# Fitting a nanobody to VapC1

How does a binder hold a surface where greasy and charged side chains lie side by side? Nonpolar groups gain from being covered, while charged ones pay for losing their water unless they find a partner. That is the problem posed by this largely helical site on VapC1, a ribonuclease from Mycobacterium tuberculosis, and the binder facing it is a 122-residue nanobody.

Target: MDECVVDAAAVVDALAGKGASAIVLRGLLKESISNAPHLLDAEVGHALRRAVLSDEISEEQARAALDALPYLIDNRYPHSPRLIEYTWQLRHNVTFYDALYVALATALDVPLLTGDSRLAAAPGLPCEIKLVR

Starting nanobody: QVQLVESGGGLVQAGASLRLSCAASGSISDFDVGDYGWYRQAPGKQRELVAAILPRSGVTNYADSVKGRFTISRDRAKNMVYLQMNSLKPEDTAVYYCNFELWLQSGTEDSWGQGTQVTVSS

This is the structural model for those sequences.
């Protein structure tokens, strides 16, 4: 895998996870060019906040993850009107947030890396989904 | 910079077909993120997207008013984008523009052709 799009769940797992999937994800991201829409940063920040407030991770772990985030993902893309149109096409298949990652992966013709099994099982997606657990 | 030149417009009767061509020149890497689009603008109306194609994957998008009648396609070897227009109606009368929208991390950049007139008489 030379290039991919990654979703927020996968990035949170790579930055703050301790299981086998986190190790696999960190390895995959190290060896590939990673892409995401700008939405990624807000979603990761939100997930880290929730994890701190529920005592799943420490404040120090969340801060370290936030510090690493700008350097983990190689390229970020704006939500242009045309990207939004492709995203909207998927409104019957997946949530709008998930569709944004799928639309970008489709535009790049690369796999979407995800930790979300529901997204990986969704029918009718125009890009390859690679589930990492 | 991408330069785009349209051709294939003309005057036709309702129910006829036309094929518009867009010759793309300049340097667009196959790794650039963006799409090709056909837009149209009828007198007194705003320019509207008719059809678009993602150059890497070939995935397309169509306006509802043209679905089933129009087909966008690309010839990668010739650097051409086509719009096959079947079952033409008078409401399809417009100037048709070829566009490429490049998606950069800093924003987007659009390249436009000069336009080609399509007139459909009843």
């Amino acid at each position: 895998m030379d290039e991919c799009v990654v979703d927020a769940a996968a990035v949170v797992d790579a930055l703050a996870g301790k299981g086998a999937s986190a190790i696999v994800l960190r390895g995959l991201l190290k060896e590939s060019i990673s892409n995401a829409p700008h939405l990624l940063d807000a979603e990761v920040g939100h997930a880290l906040r929730r994890a701190v407030l529920s005592d799943e991770i420490s404040e120090e772990q969340a801060r370290a993850a936030l510090d690493a985030l700008p350097y983990l993902i190689d390229n970020r893309y704006p939500h242009s009107p045309r990207l939004i149109e492709y995203t909207w096409q998927l409104r019957h298949n997946v949530t709008f947030y998930d569709a944004l990652y799928v639309a970008l992966a489709t535009a790049l013709d690369v796999p979407l890396l995800t930790g979300d099994s529901r997204l990986a099982a969704a029918p009718g997606l125009p890009c390859e989904i690679k589930l990492v657990r | 910079q991408v330069q785009l030149v349209e051709s294939g417009g003309g005057l036709v009767q309702a129910g006829a077909s036309l094929r518009l061509s867009c010759a793309a020149s300049g340097s667009i890497s196959d790794f650039d993120v963006g799409d090709y689009g056909w837009y149209r603008q009828a007198p007194g109306k705003q320019r509207e997207l008719v059809a678009a194609i993602l150059p890497r994957s070939g995935v397309t998008n169509y306006a509802d008013s043209v679905k089933g009648r129009f087909t966008i396609s690309r010839d990668r070897a010739k650097n051409m984008v086509y719009l096959q227009m079947n079952s033409l109606k008078p409401e399809d009368t417009a100037v048709y523009y070829c566009n490429f929208e490049l998606w950069l991390q800093s924003g987007t950049e659009d390249s436009w052709g000069q336009g080609t007139q399509v007139t459909v008489s009843s």

Every structure and change in binding below is a computer's prediction; none was observed in an experiment. Residues are numbered sequentially along each chain, not by an antibody scheme.

At the start, the nanobody surrounds the target's R82 with side chains from CDR1, CDR3 and the framework, while CDR2 lies along the target's Y86 and T106 to D109. Each mutant is built on and compared with the reference, the best design so far. Replacements are always in the binder.

Mutant 1. In CDR1, D35 forms a salt bridge with target R82 and a hydrogen bond to Y86. In CDR2, L54 rests against target Y86, T106 and A107. How would binding shift with D35->G and L54->F? Prediction: it strengthens greatly, and this mutant becomes the reference. G35 and its neighbor Y36 hydrogen-bond to target R82 through their backbones, F54 covers target Y86 and A107, and binder R56 gains a salt bridge to target E3. Glycine may let the loop settle while the ring suits a nonpolar patch, but the credit cannot be divided.

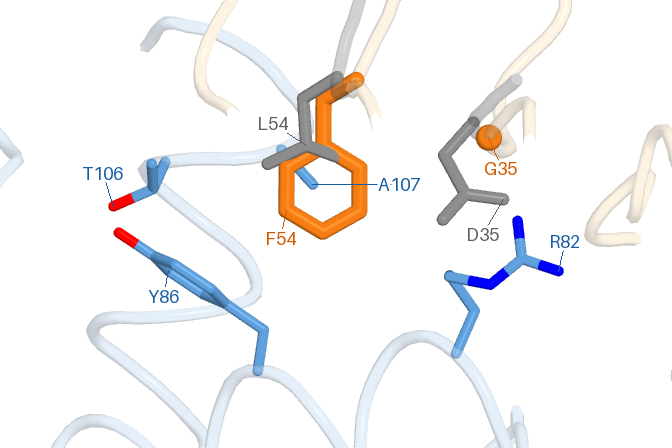
L54->F and D35->G near target R82, Y86, T106 and A107, with old side chains gray, new ones orange and target residues blue. Dashes in these pictures mark polar contacts in a single prediction; some don't hold up in repeat predictions, and the text doesn't count them.

Mutant 2. In CDR2, R56 pairs with target E3 and hydrogen-bonds to the backbone of L108, while S57 bonds to the backbone of target T106 and touches D109. Would R56->G with S57->M bind more weakly or more strongly? Prediction: far more weakly. The model cannot place this binder with confidence. Neither new residue can reproduce the old side-chain hydrogen bonds, so CDR2 plausibly loses its grip.

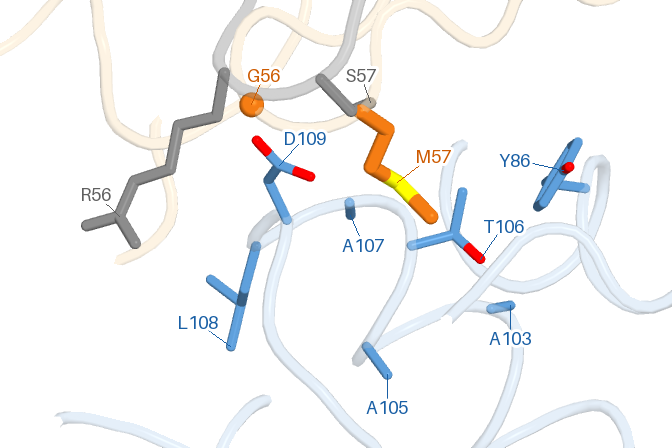
S57->M and R56->G, laid onto the earlier pose, near target T106, A107, L108 and D109.

Mutant 3. The backbone of G35 bonds to target R82, and F54 lies on target Y86 and A107. Is a mutant with G35->R and F54->W worse at binding? Prediction: yes, much worse. The binder shifts, R35 sits close to the equally positive target R82, and W54 moves to target T106 and D109. Binder Y36 and Y39 both lose their bonds to that arginine. Charge repulsion is a likely cause, though the larger ring may contribute.

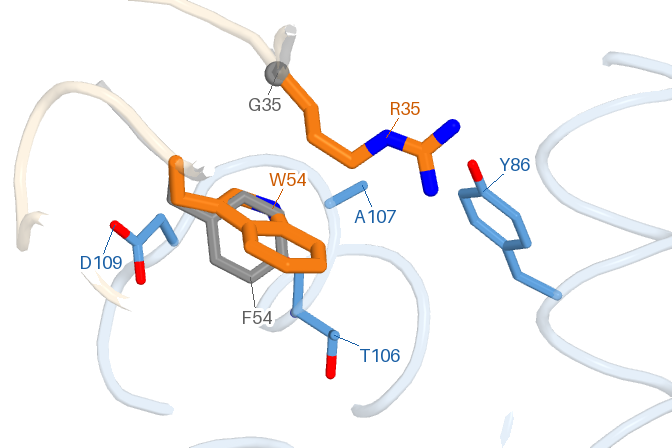
F54->W and G35->R, with the old binder laid onto the new pose, near target Y86, T106, A107 and D109.

Mutant 4. Y36 in CDR1 offers its backbone to target R82, and S57 bonds to the backbone of target T106. Are Y36->F and S57->L bad news for binding? Prediction: yes, very bad, with no reliable pose emerging. Phenylalanine keeps the backbone that Y36 uses, so suspicion falls more on leucine, which trades a small hydrogen-bonding group for nonpolar bulk.

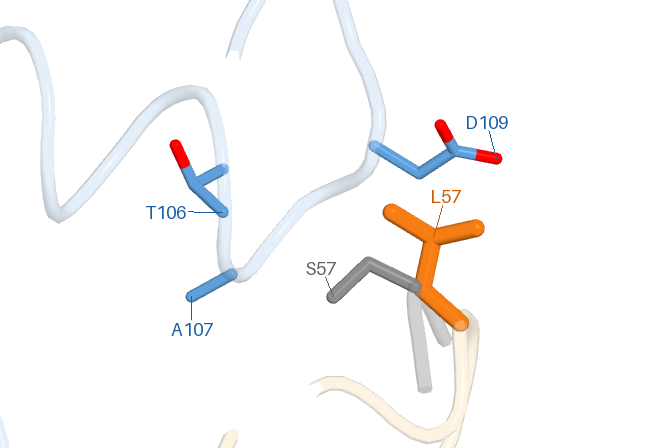
S57->L beside target T106, A107 and D109.

Mutant 5. In CDR3, N99 hydrogen-bonds to target R82 and T108 leans on target S80. What happens to binding with N99->L and T108->D? Prediction: it weakens. L99 only grazes the arginine, and D108 finds no lasting partner. Binder E101 gains a salt bridge to target R82, but the backbone bonds from CDR1 disappear. Leucine cannot accept a hydrogen bond, which may unsettle the polar network around the arginine.

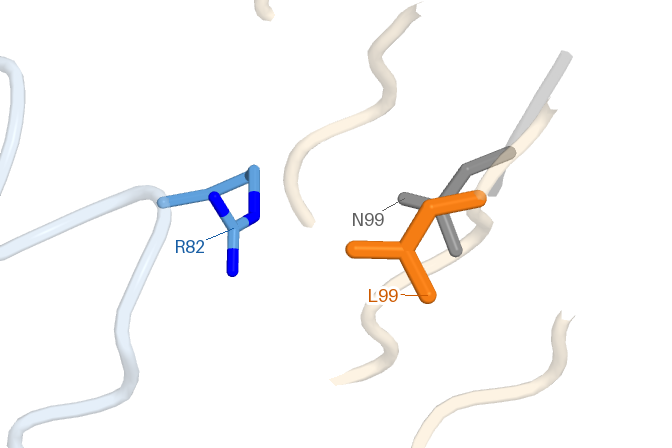
N99->L beside target R82.

Mutant 6. V59 in CDR2 touches target Y86 and T106. E101 in CDR3 hydrogen-bonds to target S80 and the backbone of R82. Would V59->I with E101->S bind more weakly or more strongly? Prediction: much more weakly, and the model settles on no trustworthy arrangement. Serine is probably too short to make the glutamate's bonds, although isoleucine could also crowd its site.

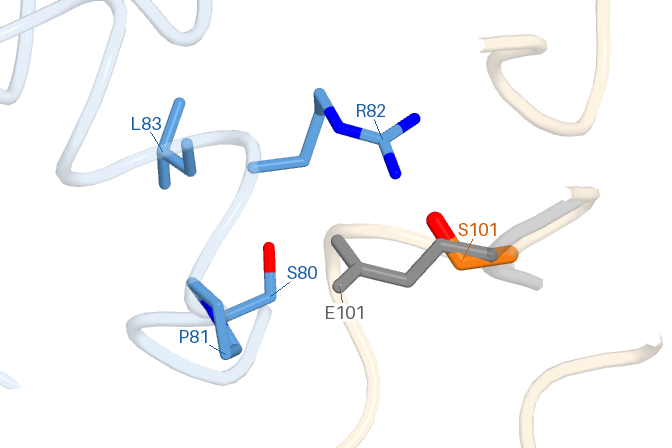
E101->S, laid onto the earlier pose, near target S80, P81, R82 and L83.

Mutant 7. G35 meets target R82 through its backbone alone. Q105 in CDR3 hydrogen-bonds to target H38, N75 and the backbone of R76. Do G35->S and Q105->E make a poorer binder? Prediction: no, a better one, which becomes the reference. S35 keeps the backbone bond and adds a side-chain bond to target R82. E105 gives up the bonds to target N75 and R76, yet still lies against R76 and bonds to H38, while binder W103 gains contact with target P78. The serine hydroxyl may help, as may a negative charge near target R76, though no salt bridge appears there.

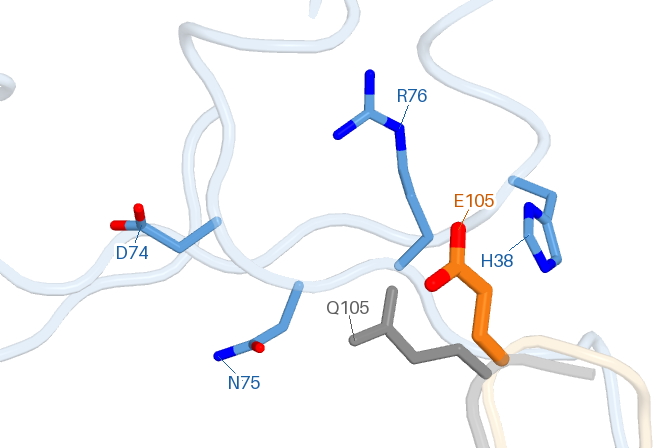
Q105->E among target H38, D74, N75 and R76.

Mutant 8. Neither D30 nor F31 in CDR1 makes steady contact with the target. Do D30->S and F31->D spell trouble for binding? Prediction: no, they are neither good nor bad, and the reference stays. The new residues also remain clear of the target, which probably explains why such different chemistry is tolerated.

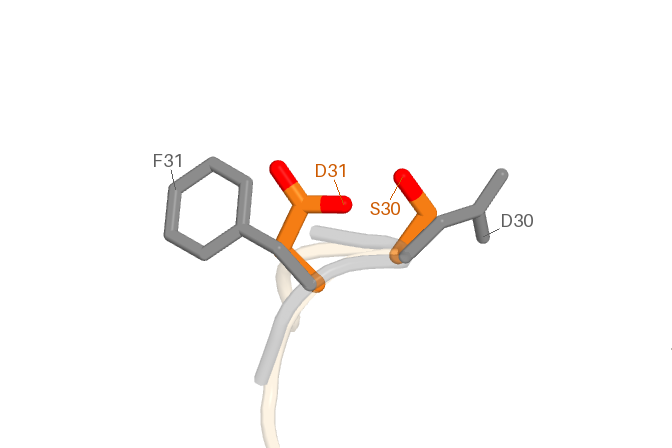
D30->S and F31->D, with no target residue close enough to draw.

Mutant 9. D30 lies off the interface, while V33, also in CDR1, rests on target Y77. How would binding respond to D30->S and V33->A? Prediction: it hardly moves, so neither is kept. S30 has no steady partner, and A33 just brushes target Y77 and L108. The valine's contact seems to contribute little.

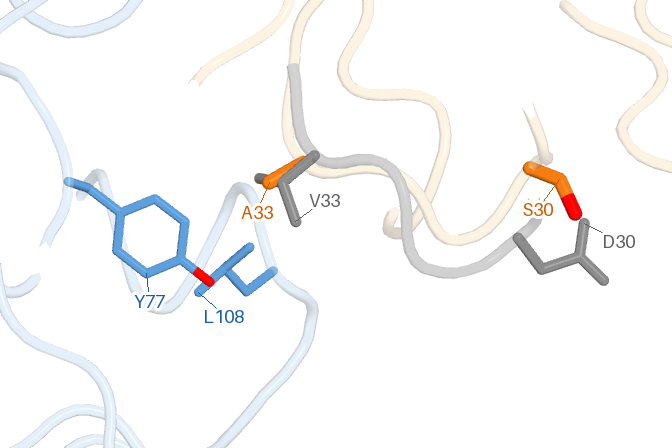
V33->A and D30->S, with target Y77 and L108.

Mutant 10. T60 in CDR2 has no steady partner, and T108 sits against target P78 and S80. Would T60->K with T108->S bind more weakly or more strongly? Prediction: about equally, leaving the reference unchanged. K60 stays off the target, and S108 skims target P78, S80 and P81. The threonine's methyl group looks dispensable.

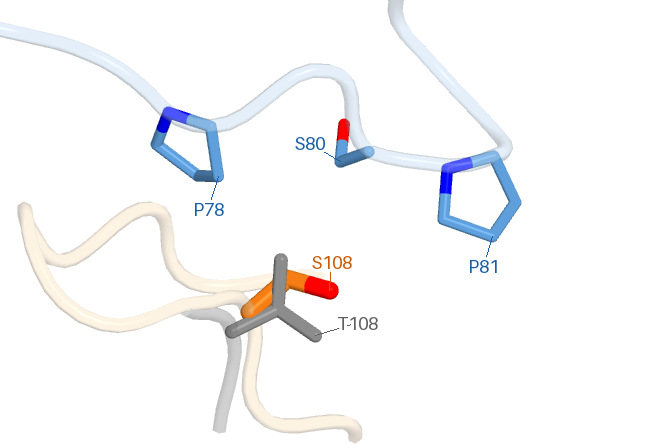
T108->S near target P78, S80 and P81.

Mutant 11. V33 touches target Y77. W103 in CDR3 spreads across target Y77, P78, L83, L104 and A107 and hydrogen-bonds to S80. Is binding worse with V33->M and W103->Y? Prediction: yes, far worse. M33 reaches target Y77 and L108, but Y103 retains only target S80 and L83, and framework residues Y39 and L49 lose interactions with target R82. Tyrosine probably cannot fill the largely nonpolar space that the broader tryptophan occupies, though methionine may share the blame.

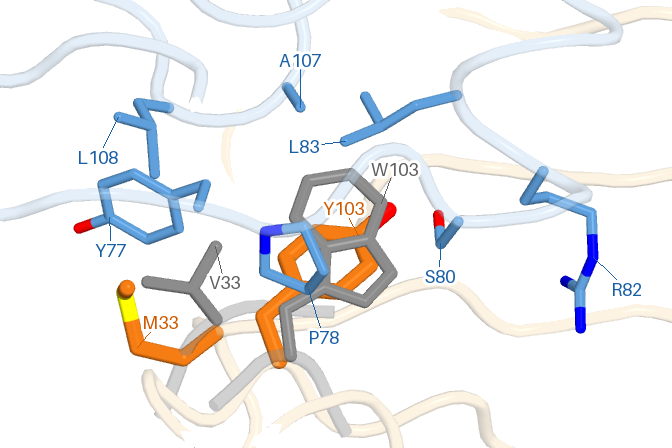
W103->Y and V33->M near target Y77, P78, S80, L83, A107 and L108.

Mutant 12. S35 hydrogen-bonds to target R82 through both backbone and side chain, and V59 lies against target Y86 and T106. Are S35->L and V59->W unwelcome news for binding? Prediction: yes, very much so. W59 extends to target A103 and bonds to Y86 through its backbone. L35, however, merely touches target R82, and binder N99 and E101 also lose hydrogen bonds to that residue. The added packing apparently cannot make up for the disrupted polar network.

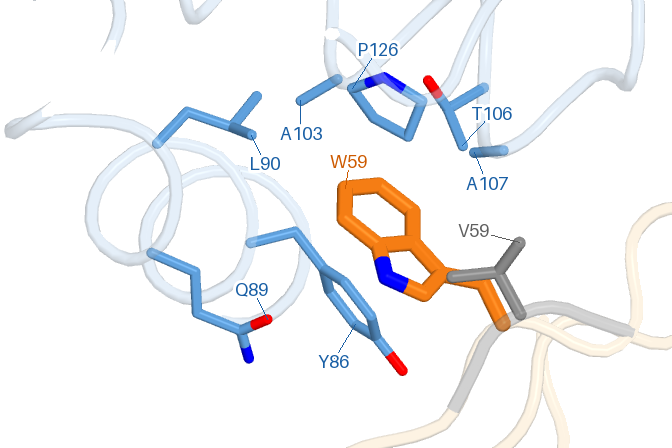
V59->W near target Y86, Q89, A103, T106 and A107.

Mutant 13. F54 covers target Y86 and A107, and S57 bonds to the backbone of target T106. How would binding change with F54->Y and S57->L? Prediction: it weakens sharply, with no convincing placement of the binder. Tyrosine may push a hydroxyl into a nonpolar contact. Still, every mutant so far with a large nonpolar residue at 57 has lost its pose, suggesting a need for something small and polar there.

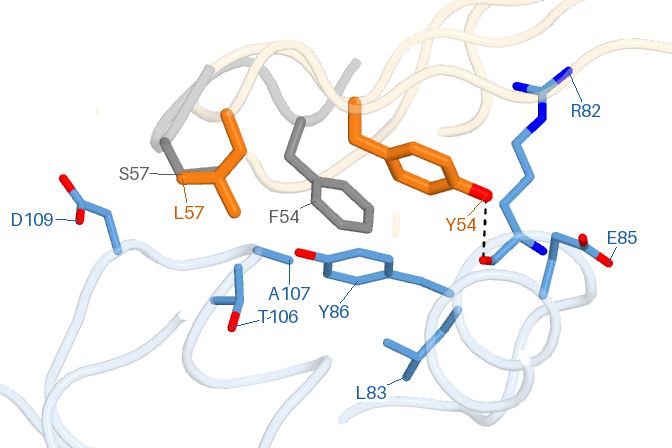
S57->L and F54->Y near target R82, Y86, T106, A107 and D109.

Mutant 14. Y36 now only grazes target R82, while R56 pairs with target E3 and both touches and hydrogen-bonds to L108. Would Y36->G with R56->H bind more weakly or more strongly? Prediction: more weakly. G36 makes a backbone bond to target R82, but H56 keeps only the packing against target L108. Histidine is shorter than arginine and mostly uncharged, so the lost salt bridge and hydrogen bond are a reasonable explanation.

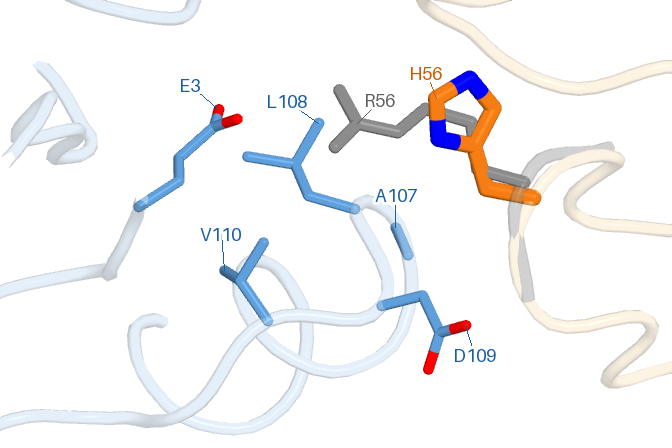
R56->H near target E3, L108, D109 and V110.

Mutant 15. S35 bonds to target R82. E101 now forms a salt bridge with that arginine, besides bonding to its backbone and to target S80. Do S35->D and E101->Y leave binding worse? Prediction: yes, by a wide margin. D35 supplies its own salt bridge to target R82, but Y101 lies on target P78, S80 and P81 without the glutamate's polar bonds, and binder W103 loses target L83. An acid at 35 seems no substitute for one at 101.

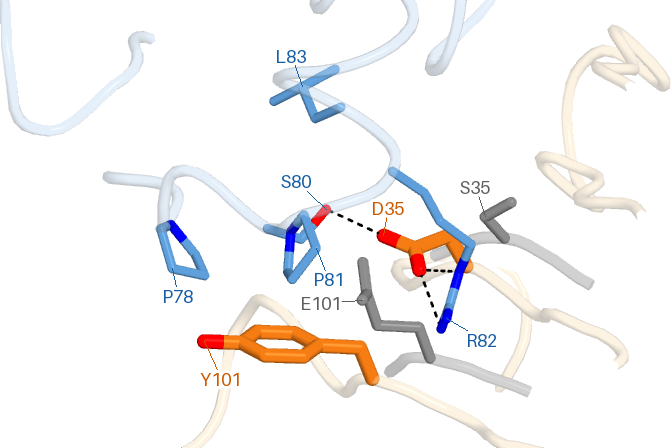
E101->Y and S35->D near target P78, S80, P81, R82 and L83.

Mutant 16. P55 in CDR2 makes no steady target contact, and T108 rests on target P78 and S80. Are P55->S and T108->S bad news for binding? Prediction: no, they improve it, and this mutant becomes the reference. S55 stays off the target and S108 only brushes it, but binder S57 gains hydrogen bonds to the backbone of target A107. Since T108->S was part of a neutral pair in mutant 10, P55->S is the likelier cause, perhaps because removing proline lets CDR2 relax against the target.

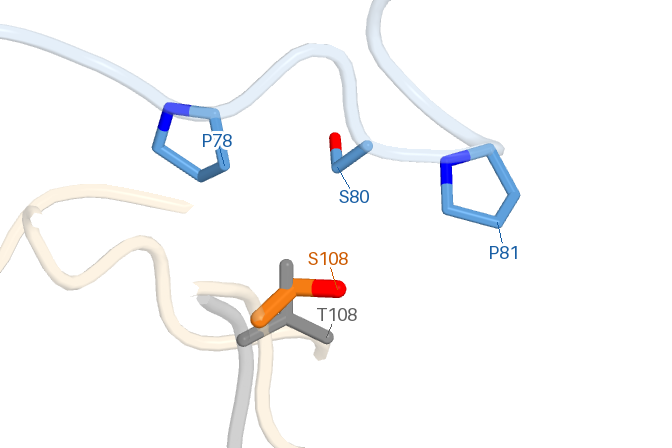
T108->S beside target P78, S80 and P81.

The best design overall is mutant 16, which carries D35->S, L54->F, P55->S, Q105->E and T108->S relative to the start. It is predicted to bind far better than the starting nanobody, and its modelled interface is a confident one.

Final nanobody: QVQLVESGGGLVQAGASLRLSCAASGSISDFDVGSYGWYRQAPGKQRELVAAIFSRSGVTNYADSVKGRFTISRDRAKNMVYLQMNSLKPEDTAVYYCNFELWLESGSEDSWGQGTQVTVSS

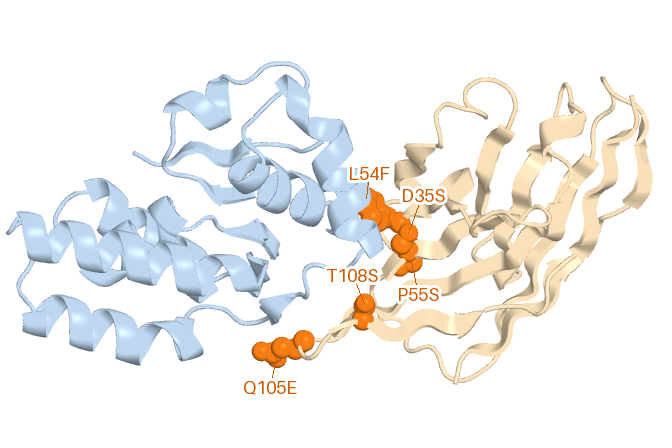
The final complex, with the target pale blue, the binder pale orange and the side chains that differ from the start as orange spheres.

So what does this target want? Replacements came in pairs, so the preferences at single positions remain inferences. Around target R82, the predictions favor precisely placed polar partners: a small serine at binder position 35, with Y39, N99 and the acidic E101. On the nonpolar surfaces, they favor a broad tryptophan at 103 against target Y77, P78, L83 and A107, and phenylalanine at 54 with a compact valine at 59 against target Y86. In the rest of CDR2, they favor a long, positive R56 reaching target E3, a small S57 bonding to the backbone of target T106 and A107, and serine over proline at 55. Glutamate at 105 appears to suit the neighborhood of target R76.

Binder positions 30, 31 and 60 look tolerant, and 33 and 108 can be trimmed. The predictions argue against positive charge or bulk at 35, large nonpolar residues at 57, a smaller ring at 103, and giving up the polar bonds of 56, 99 or 101 in exchange for packing.